# Greasy Helix, Charged Rim: Worked Problems on a Wenxinia Polyketide Cyclase-Family Surface

The target is a polyketide cyclase / dehydrase and lipid transport protein from Wenxinia, possibly one domain of it. Structures and outcomes here are all computed, and only experiments could confirm them.

Target sequence: MRVRLVRDFAVSPDRLWQSATDLGHLRRVCAGLVTFDDCVPREGRIAEGDRFDTVVRLFGRFPPQRYRMEVAELDDAGMRFRSEESGAGVRRWTHRLEVRPHPNGARMEETIDIDAGPATPLLALWARILYTIRGRRRARILAQGTA

Starting binder, 78 residues: MTEEEKDEKYEKIAEEFFTAVEELAEFNRTNSDPDSTPEFRELMGKAIEIFEKHFDILEELFDPDELKELLEELKSAA

Here is the predicted structure of the unmutated complex.
């Protein structure tokens, strides 16, 4: 099942792309929702071929779960990446992100292809909610003008 | 509603929804063929009830045709 999200940001495409690939911003948009262990760096940018075998904790109170993330493709010139993810009851989670110029700023488009067997529609609903929250938080981070 | 109040509401709904889904995740981890059981269907039903409880707020996060398709798939799995 595929989830598609589109959000416009009042910042340059380059600033949005830097945010989208920044591991510090990843932790900030996920704060209180998804916690990563130290296998995911707290600072720096993702690069093509990066692999994180991490432990995630949802909402800070659910059991820790093993989770794997791989940056399968990253195109800085095209401002797009694809990650392949699995674990925590998810068989496949393919996340694609693209940044494009858009009037008065930039547009981020994300697609998430999900396979969790018969639970797939629930995970798709969850993904829509989670990524909406992350997008709203990213907008606030960028409006503050801080990295 | 302020943007901050809206964010807090989405986060609370997300946590409530995931609390319902976590039982499903635990069931899936402990069973070799979970999706054919009455227990799995009951857990799916509980999660759907949480979504329906907050439908008026959550529907604005979806395109109407996407939401309709998603709800049909959820109901067929429950």
């Amino acid at each position: 099942m595929r989830v598609r999200l589109v959000r416009d940001f009042a910042v340059s495409p380059d600033r949005l792309w830097q945010s989208a690939t920044d591991l510090g911003h990843l932790r900030r948009v996920c704060a209180g929702l998804v916690t990563f262990d130290d296998c995911v760096p707290r600072e720096g940018r993702i690069a093509e071929g990066d692999r994180f075998d991490t432990v995630v904790r949802l909402f800070g109170r659910f059991p820790p779960q093993r989770y794997r993330m791989e940056v399968a493709e990253l195109d800085d010139a095209g401002m797009r990446f694809r990650s392949e993810e699995s674990g925590a009851g998810v068989r496949r989670w393919t996340h694609r992100l693209e940044v494009r110029p858009h009037p008065n700023g930039a547009r981020m488009e994300e697609t998430i292809d999900i396979d969790a067997g018969p639970a797939t529609p629930l995970l798709a609903l969850w993904a829509r909610i989670l990524y909406t929250i992350r997008g709203r938080r990213r907008a606030r981070i960028l409006a503050q003008g801080t990295a | 509603m302020t943007e901050e109040e809206k964010d807090e509401k989405y986060e609370k709904i997300a946590e409530e929804f995931f609390t319902a889904v976590e039982e499903l995740a635990e069931f899936n981890r402990t069973n070799s063929d979970p999706d054919s059981t009455p227990e799995f269907r009951e857990l799916m039903g509980k999660a759907i009830e949480i979504f329906e409880k907050h439908f008026d707020i959550l529907e604005e996060l979806f395109d109407p045709d996407e939401l309709k398709e998603l709800l049909e798939e959820l109901k067929s799995a429950a």

The site poses a mixed chemical problem. Its centre is a long target helix with a greasy face (L122, L125, W126, I129, I133), bordered by target loop residues such as F59 and F62. Toward its far end the same helix turns strongly positive, with R136, R137 and R140. A binder must therefore offer oily side chains in one place and acids in another. The starting binder is a three-helix protein whose helix 1 makes most of the modelled contacts. Each variant below is compared with the working design, meaning the best one so far.

## 1. E11N + R29K

Problem: Both mutations are in binder helix 1. E11N trades an acid for a neutral amide, and R29K trades one positive side chain for another. What happens to the prediction?

Solution: The variant comes out far behind, so the working design is unchanged. Before the change, binder E11 touches the target's I133 and forms a salt bridge with its R137, while binder R29 hydrogen-bonds to the target's Q65. Neither new side chain is placed reliably, so their contacts can't be compared. Losing the negative charge opposite R137 is a plausible cause, but the pair does not separate the two mutations.

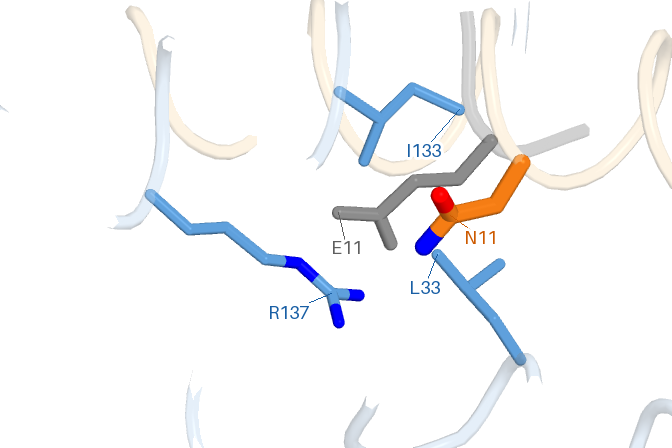
E11N, with the old side chain in gray, the new one in orange and target residues L33, I133 and R137 in blue. Only one of the repeated predictions is pictured each time, with dashes for its possible hydrogen bonds; the text follows the consensus of the predictions, so the two can differ.

## 2. E23K + L70Y

Problem: E23K reverses a charge in helix 1. L70Y, in helix 3, replaces an aliphatic side chain with an aromatic one carrying a hydroxyl. Does the pair help?

Solution: This variant is predicted to bind better, and both mutations are carried forward. Residue 23 has no lasting target contact before or after. Binder L70 lies against the target's M1, P121 and L125; Y70 keeps all three and adds a hydrogen bond to the backbone of P121. That extra bond may contribute, although the R29 bond to the target's Q65 disappears and E23K is not tested alone.

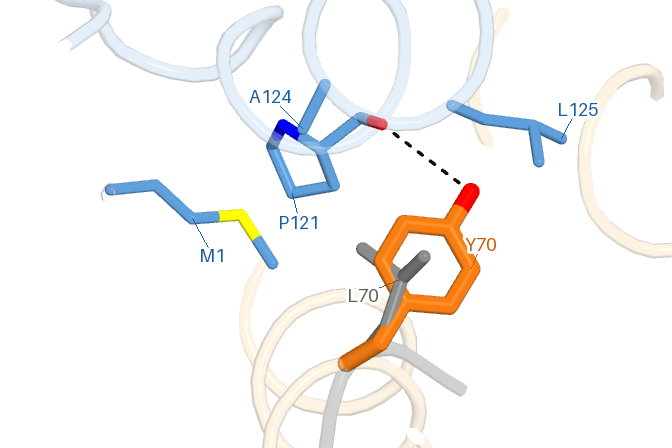
L70Y beside target residues M1, P121, A124 and L125.

## 3. A14H + T19I + E22F

Problem: Three helix 1 positions change together. A14H puts a polar ring where there was a methyl group, T19I removes a hydroxyl, and E22F turns an acid into an aromatic. Is the trio an improvement?

Solution: It is predicted to bind worse and is set aside. Binder A14 touches the target's F59 and W126. H14 reaches further, to L33, I129, L130 and I133, and hydrogen-bonds to W126. I19 stays on the target's F62, as T19 did, and F22 adds P63 and Q65 to the F62 contact of E22. Elsewhere, Y70 gives up P121. More contacts do not mean a better prediction here; the larger ring at 14 may disturb the fit, but the trio can't prove it.

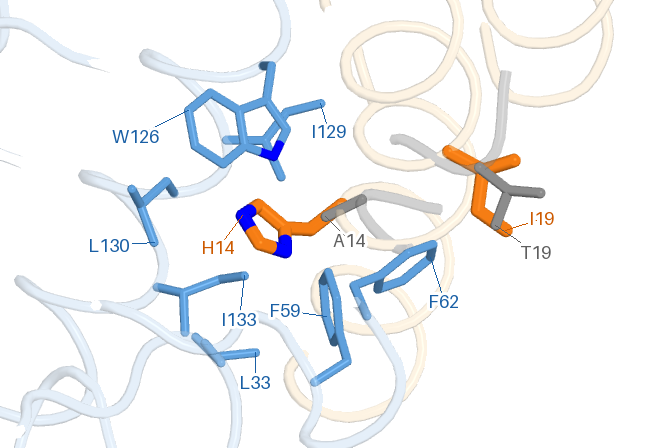
A14H and T19I with target residues L33, F59, F62, W126, I129, L130 and I133.

## 4. T19I + E22F + D63G

Problem: T19I and E22F return, without A14H and with D63G, which strips the side chain from a binder loop residue. What is the verdict now?

Solution: The modelled interaction gets stronger, and all three mutations join the working design. I19 keeps the contact with the target's F62, while F22 covers F62 and P63, where E22 met only F62. Residue 63 has no lasting target contact in either form. Oily side chains plausibly suit this greasy patch. Since this variant differs from the previous one at both 14 and 63, neither A14H nor D63G can be assigned the difference.

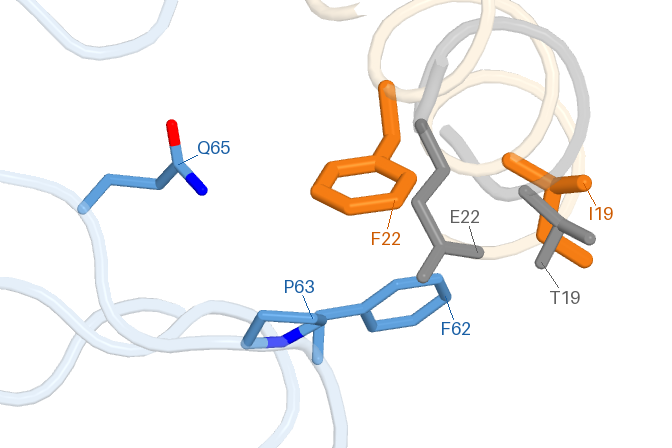
E22F and T19I near target residues F62, P63 and Q65.

## 5. A20I

Problem: A single mutation in the middle of helix 1 enlarges a small aliphatic side chain. Is the extra bulk welcome?

Solution: It is: the variant comes out ahead in the prediction, and A20I is kept. Binder A20 only grazes the target's L122, whereas I20 rests firmly against it. With nothing else changed, the gain belongs to this mutation, and the likely reason is greater oily contact with a leucine.

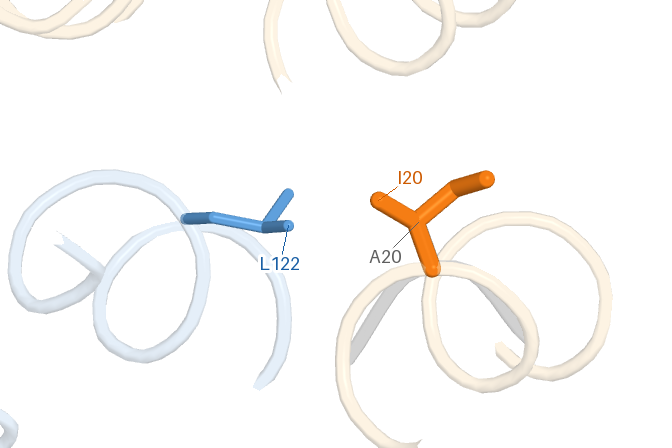
A20I facing target residue L122.

## 6. F40V + A47E

Problem: Both positions are in helix 2. F40V shrinks an aromatic to a small aliphatic, and A47E introduces an acid. How does the pair fare?

Solution: It falls behind in the prediction, and the working design stands. V40 still touches the target's P118, as F40 does, and E47 still touches L122, as A47 does. A charge beside a leucine is a reasonable suspect, though the smaller side chain at 40 may matter too. Binder D7 also loses its salt bridge with the target's R140.

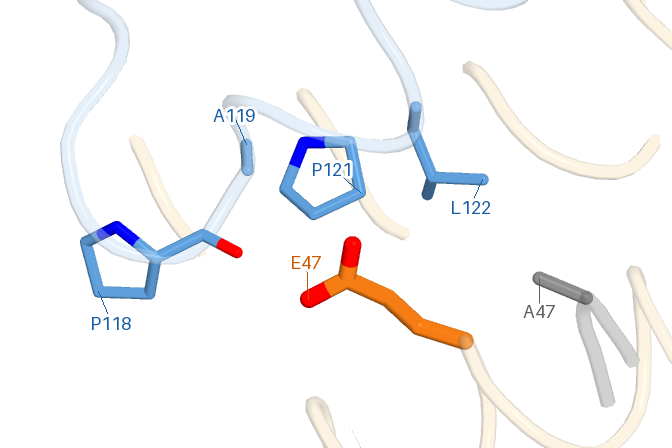
A47E with target residues P118, A119, P121 and L122.

## 7. D7P + A77L

Problem: D7P replaces an acid near the start of helix 1 with proline. A77L enlarges a small side chain near the end of helix 3. Does the variant gain or lose?

Solution: It loses heavily, and neither mutation is kept. Binder D7 forms salt bridges with the target's R136 and R140, while P7 has no lasting target contact. L77 holds on to P121, just as A77 does. The missing acid among arginines is the likelier explanation, but A77L is not tested separately.

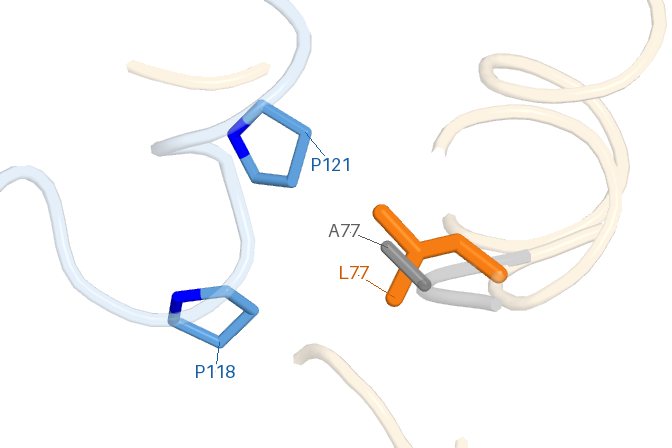
A77L against target residues P118 and P121.

## 8. F18L

Problem: One aromatic side chain in helix 1 becomes a leucine, still oily but without the ring. Can the interface spare it?

Solution: Apparently not: the variant is predicted to bind far worse, and F18 remains. Both F18 and L18 touch the target's L58, F59, F62 and W126, so the list of neighbours does not explain the size of the drop. The smaller, non-aromatic side chain probably fills this mostly aromatic setting less well. The salt bridge from binder D7 to the target's R140 is also lost.

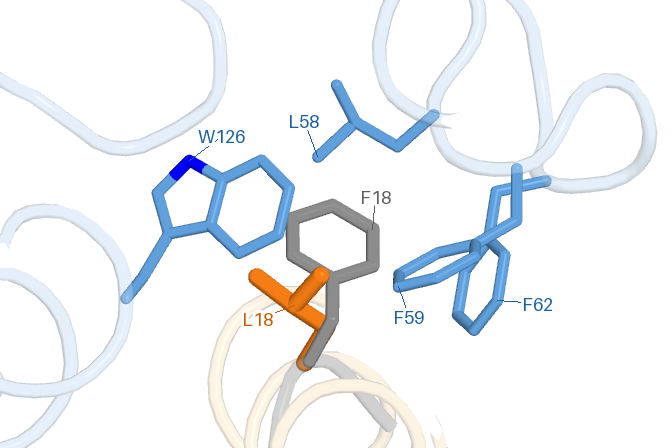
F18L among target residues L58, F59, F62 and W126.

## 9. I13T + F22L

Problem: Two helix 1 mutations come together. I13T makes an oily side chain more polar, and F22L removes an aromatic ring. What does the prediction say?

Solution: The modelled interaction gets weaker, so I13 and F22 stay. At 13, both side chains make only marginal contact with the target's I129. F22 touches the target's F62 and P63, but L22 keeps only F62. Reduced size at 22 may be the cost, though I13T can't be excluded.

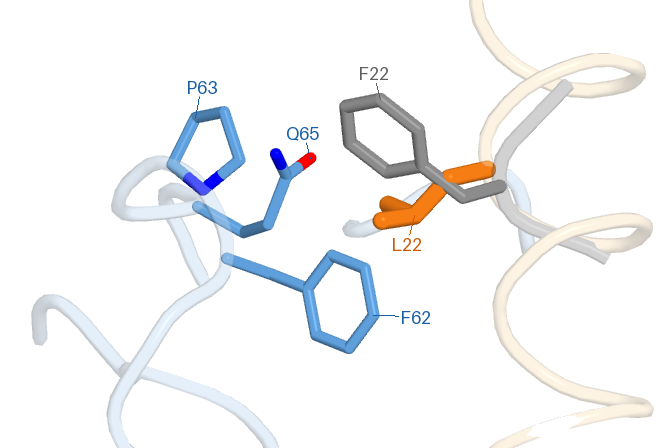
F22L near target residues F62, P63 and Q65.

## 10. F17Y

Problem: A lone hydroxyl is added to an aromatic ring in helix 1. Does this subtle change matter?

Solution: It does, for this variant comes out behind, and F17 is retained. F17 lies on the target's L122, L125 and I129; Y17 keeps these and adds W126. Contact is therefore not what is missing. The added polar group may be poorly suited to such oily surroundings.

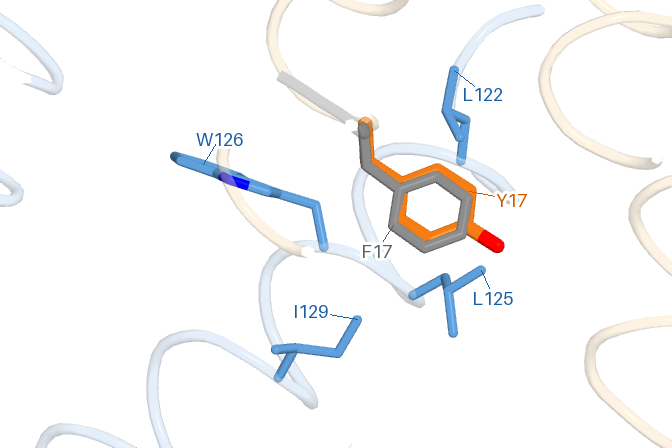
F17Y with target residues L122, L125, W126 and I129.

## 11. V21I + F62M

Problem: V21I lengthens an aliphatic side chain in helix 1. F62M exchanges an aromatic for a flexible, sulfur-containing side chain in helix 2. Does the pair earn its place?

Solution: Yes, it is predicted to bind better, and both mutations enter the working design. V21 touches the target's L122 and L123, and I21 extends to W126. Binder F62 meets the target's L125, R128 and I129, whereas M62 keeps only R128. The larger side chain at 21 probably helps, but the two mutations are never separated.

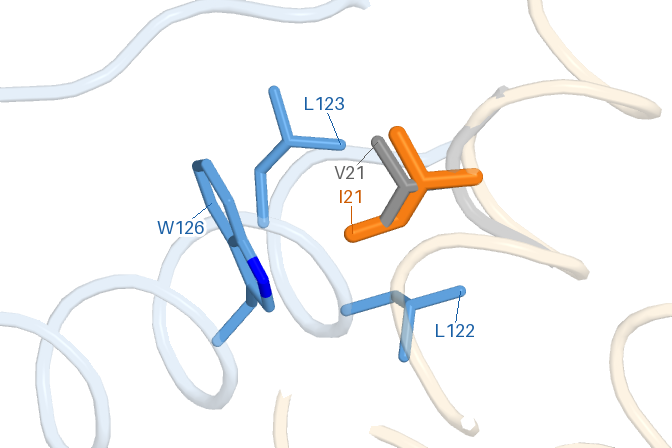
V21I beside target residues L122, L123 and W126.

## 12. E3Q + L24F + M44D

Problem: E3Q neutralises an acid and L24F adds a ring, both in helix 1. M44D puts a charge in place of an oily side chain in helix 2. What is the net effect?

Solution: The trio is predicted to bind worse and is dropped. E3 has a salt bridge and a backbone hydrogen bond with the target's R136; Q3 merely touches that arginine. F24 strengthens marginal contacts with A119 and L122, but D44 loses M44's contact with L122. Lost charge pairing at 3 and lost oily contact at 44 could both contribute.

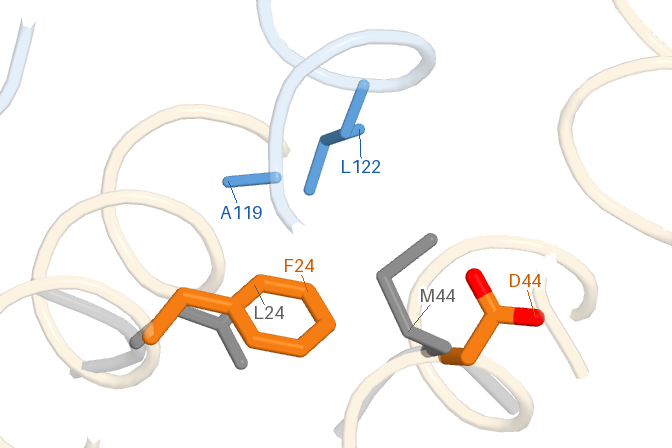
L24F and M44D with target residues A119 and L122.

## 13. D35S

Problem: In a binder loop, an acid gives way to a small neutral side chain. Does the prediction notice?

Solution: Hardly: the variant comes out level with the working design, which stays as it was. Both D35 and S35 touch the target's P118. Proline carries no charge for an acid to pair with, which may be why removing one costs so little.

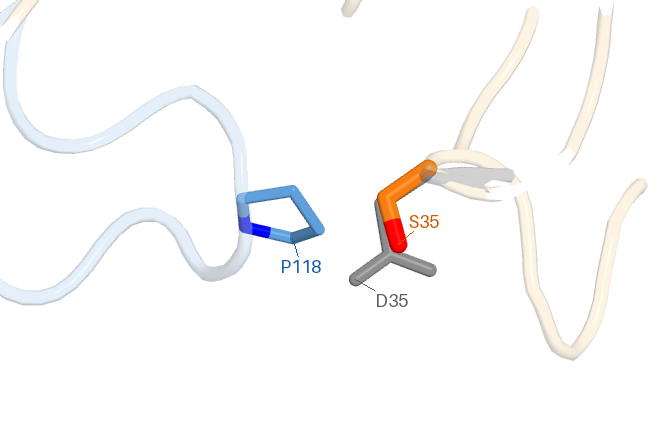
D35S next to target residue P118.

## 14. I21M + A47F

Problem: I21M changes a branched side chain to a flexible one in helix 1. A47F puts a large ring in place of a methyl group in helix 2. Is more oily bulk useful?

Solution: Not in this form, as the variant falls far behind and is rejected. M21 keeps I21's contacts with the target's L122, L123 and W126, and F47 adds L125 to A47's contact with L122. Meanwhile, binder F17 and I20 lose L122, and D35 loses P118. The large ring at 47 may push neighbours out of place, though I21M shares the blame until tested alone.

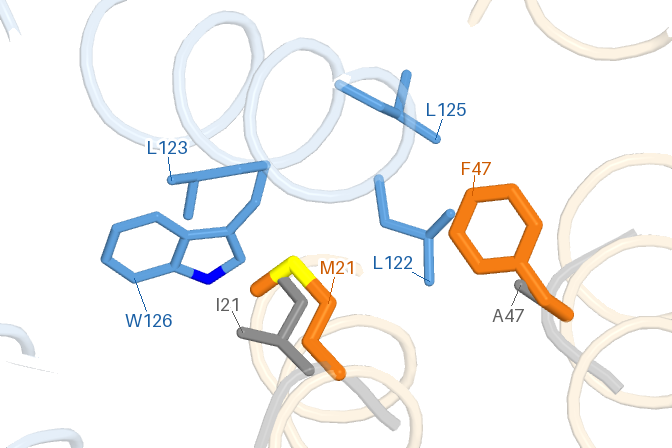
I21M and A47F around target residues L122, L123, L125 and W126.

## 15. E15L + Y70W

Problem: E15L swaps an acid for an oily side chain in helix 1, while Y70W enlarges an aromatic in helix 3. Which way does the balance tip?

Solution: Neither way; the prediction is about even, and neither mutation is adopted. E15 touches the target's F59 and R61 and has a salt bridge with R61. L15 loses that bridge but adds F62. W70 keeps Y70's contacts with M1, A124, L125 and R128 and gains V3. Lost charge pairing may be offset by added oily contact, but the pair can't show it.

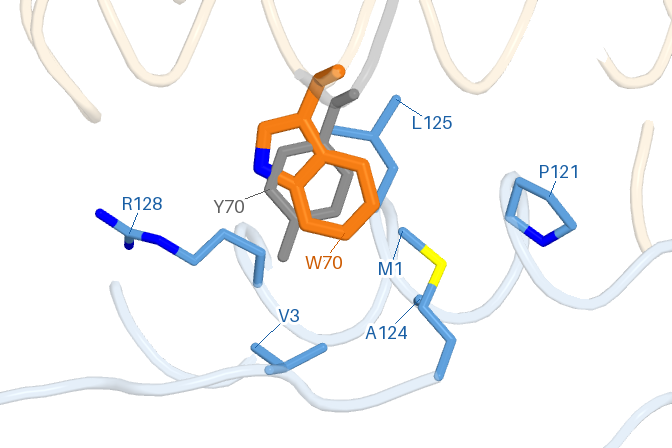
Y70W with target residues M1, V3, P121, A124, L125 and R128.

## 16. D35Q + A77P

Problem: The loop acid at 35 becomes a neutral amide, and the alanine at 77 in helix 3 becomes proline. Does either end of the binder object?

Solution: There is no real difference in the prediction, and the working design is kept. Q35 still touches the target's P118, as D35 does. P77 loses A77's contact with P121, and M44 loses L122. Those losses seem affordable here, perhaps because the contact at 77 comes from a very small side chain.

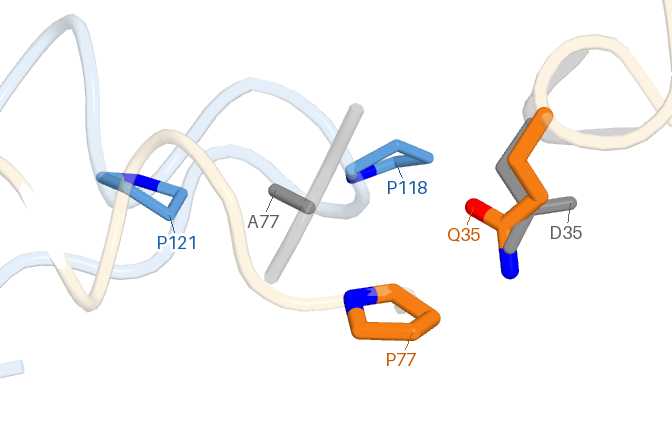
D35Q and A77P near target residues P118 and P121.

## 17. E11W + F40N

Problem: E11W replaces an acid in helix 1 with a large aromatic. F40N replaces an aromatic in helix 2 with a polar amide. Can the new ring pay for what is removed?

Solution: No, the variant is predicted to bind far worse, and both original residues stay. E11 touches the target's L33 and I133 and has a salt bridge with R137. W11 keeps the two oily neighbours and adds F59, W126, I129 and L130, but the bridge is gone. N40 also loses F40's contact with P118. As with E11N, the missing negative charge is a likely factor, again with a second mutation present.

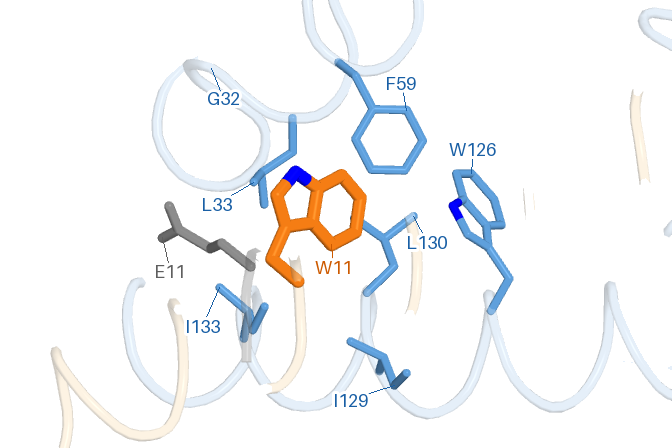
E11W among target residues G32, L33, F59, W126, I129, L130 and I133.

## 18. D7H + M44K

Problem: D7H replaces an acid in helix 1 with a ring that is not negatively charged. M44K puts a positive charge in place of an oily side chain in helix 2. Does the interface accept them?

Solution: The modelled interaction gets much weaker, and the pair is refused. D7's salt bridges with the target's R136 and R140 vanish, although H7 touches I133 and R137. K44 loses M44's contact with L122. Giving up an acid in this arginine-rich corner probably hurts, while the share due to M44K remains unknown.

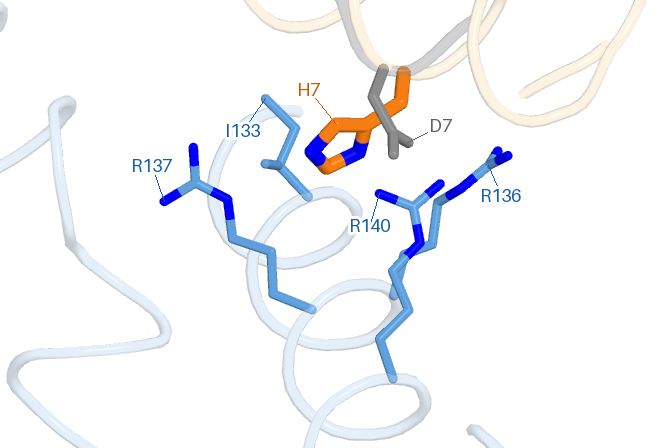
D7H near target residues I133, R136, R137 and R140.

## The final design

The overall best is the working design reached with V21I + F62M. Relative to the start it carries T19I, A20I, V21I, E22F, E23K, F62M, D63G and L70Y, and it is predicted to bind far better.

Final binder sequence: MTEEEKDEKYEKIAEEFFIIIFKLAEFNRTNSDPDSTPEFRELMGKAIEIFEKHFDILEELMGPDELKEYLEELKSAA

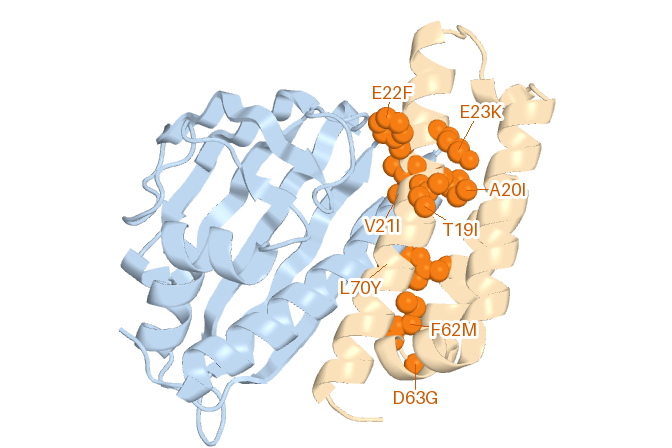
The whole final complex, with the target in pale blue, the binder in pale orange and the side chains that differ from the start as orange spheres.

## What this target wants from a binder

The predictions favor a binder whose helix 1 matches the target's two chemistries. At its beginning, keep acids facing the arginines: E3 toward R136, D7 toward R136 and R140, and E11 toward R137. Every replacement tried at these positions falls behind, though always with a companion mutation. E15, opposite R61, looks more negotiable, since E15L with Y70W breaks even.

Further along helix 1, the need is for oily side chains of the right shape. Phenylalanine at 17 and 18 and isoleucine at 20 have the clearest support, because each was tested by a single mutation. Isoleucine at 19 and 21 and phenylalanine at 22 are also favored, with less certainty because they were tested in groups.

In helix 2, keep F40 over P118, an oily M44 on L122 and a small residue at 47; the evidence there comes only from combinations. In helix 3, an aromatic at 70 suits the surface around M1 and L125, and tyrosine and tryptophan look similar. Position 35 is tolerant: serine alone changes almost nothing.

Avoid removing acids near the arginines, placing charges or extra polarity against the greasy helix face, and assuming that more contacts mean stronger predicted binding. H14, Y17, F47 and W11 all gain neighbours in variants that nonetheless come out behind.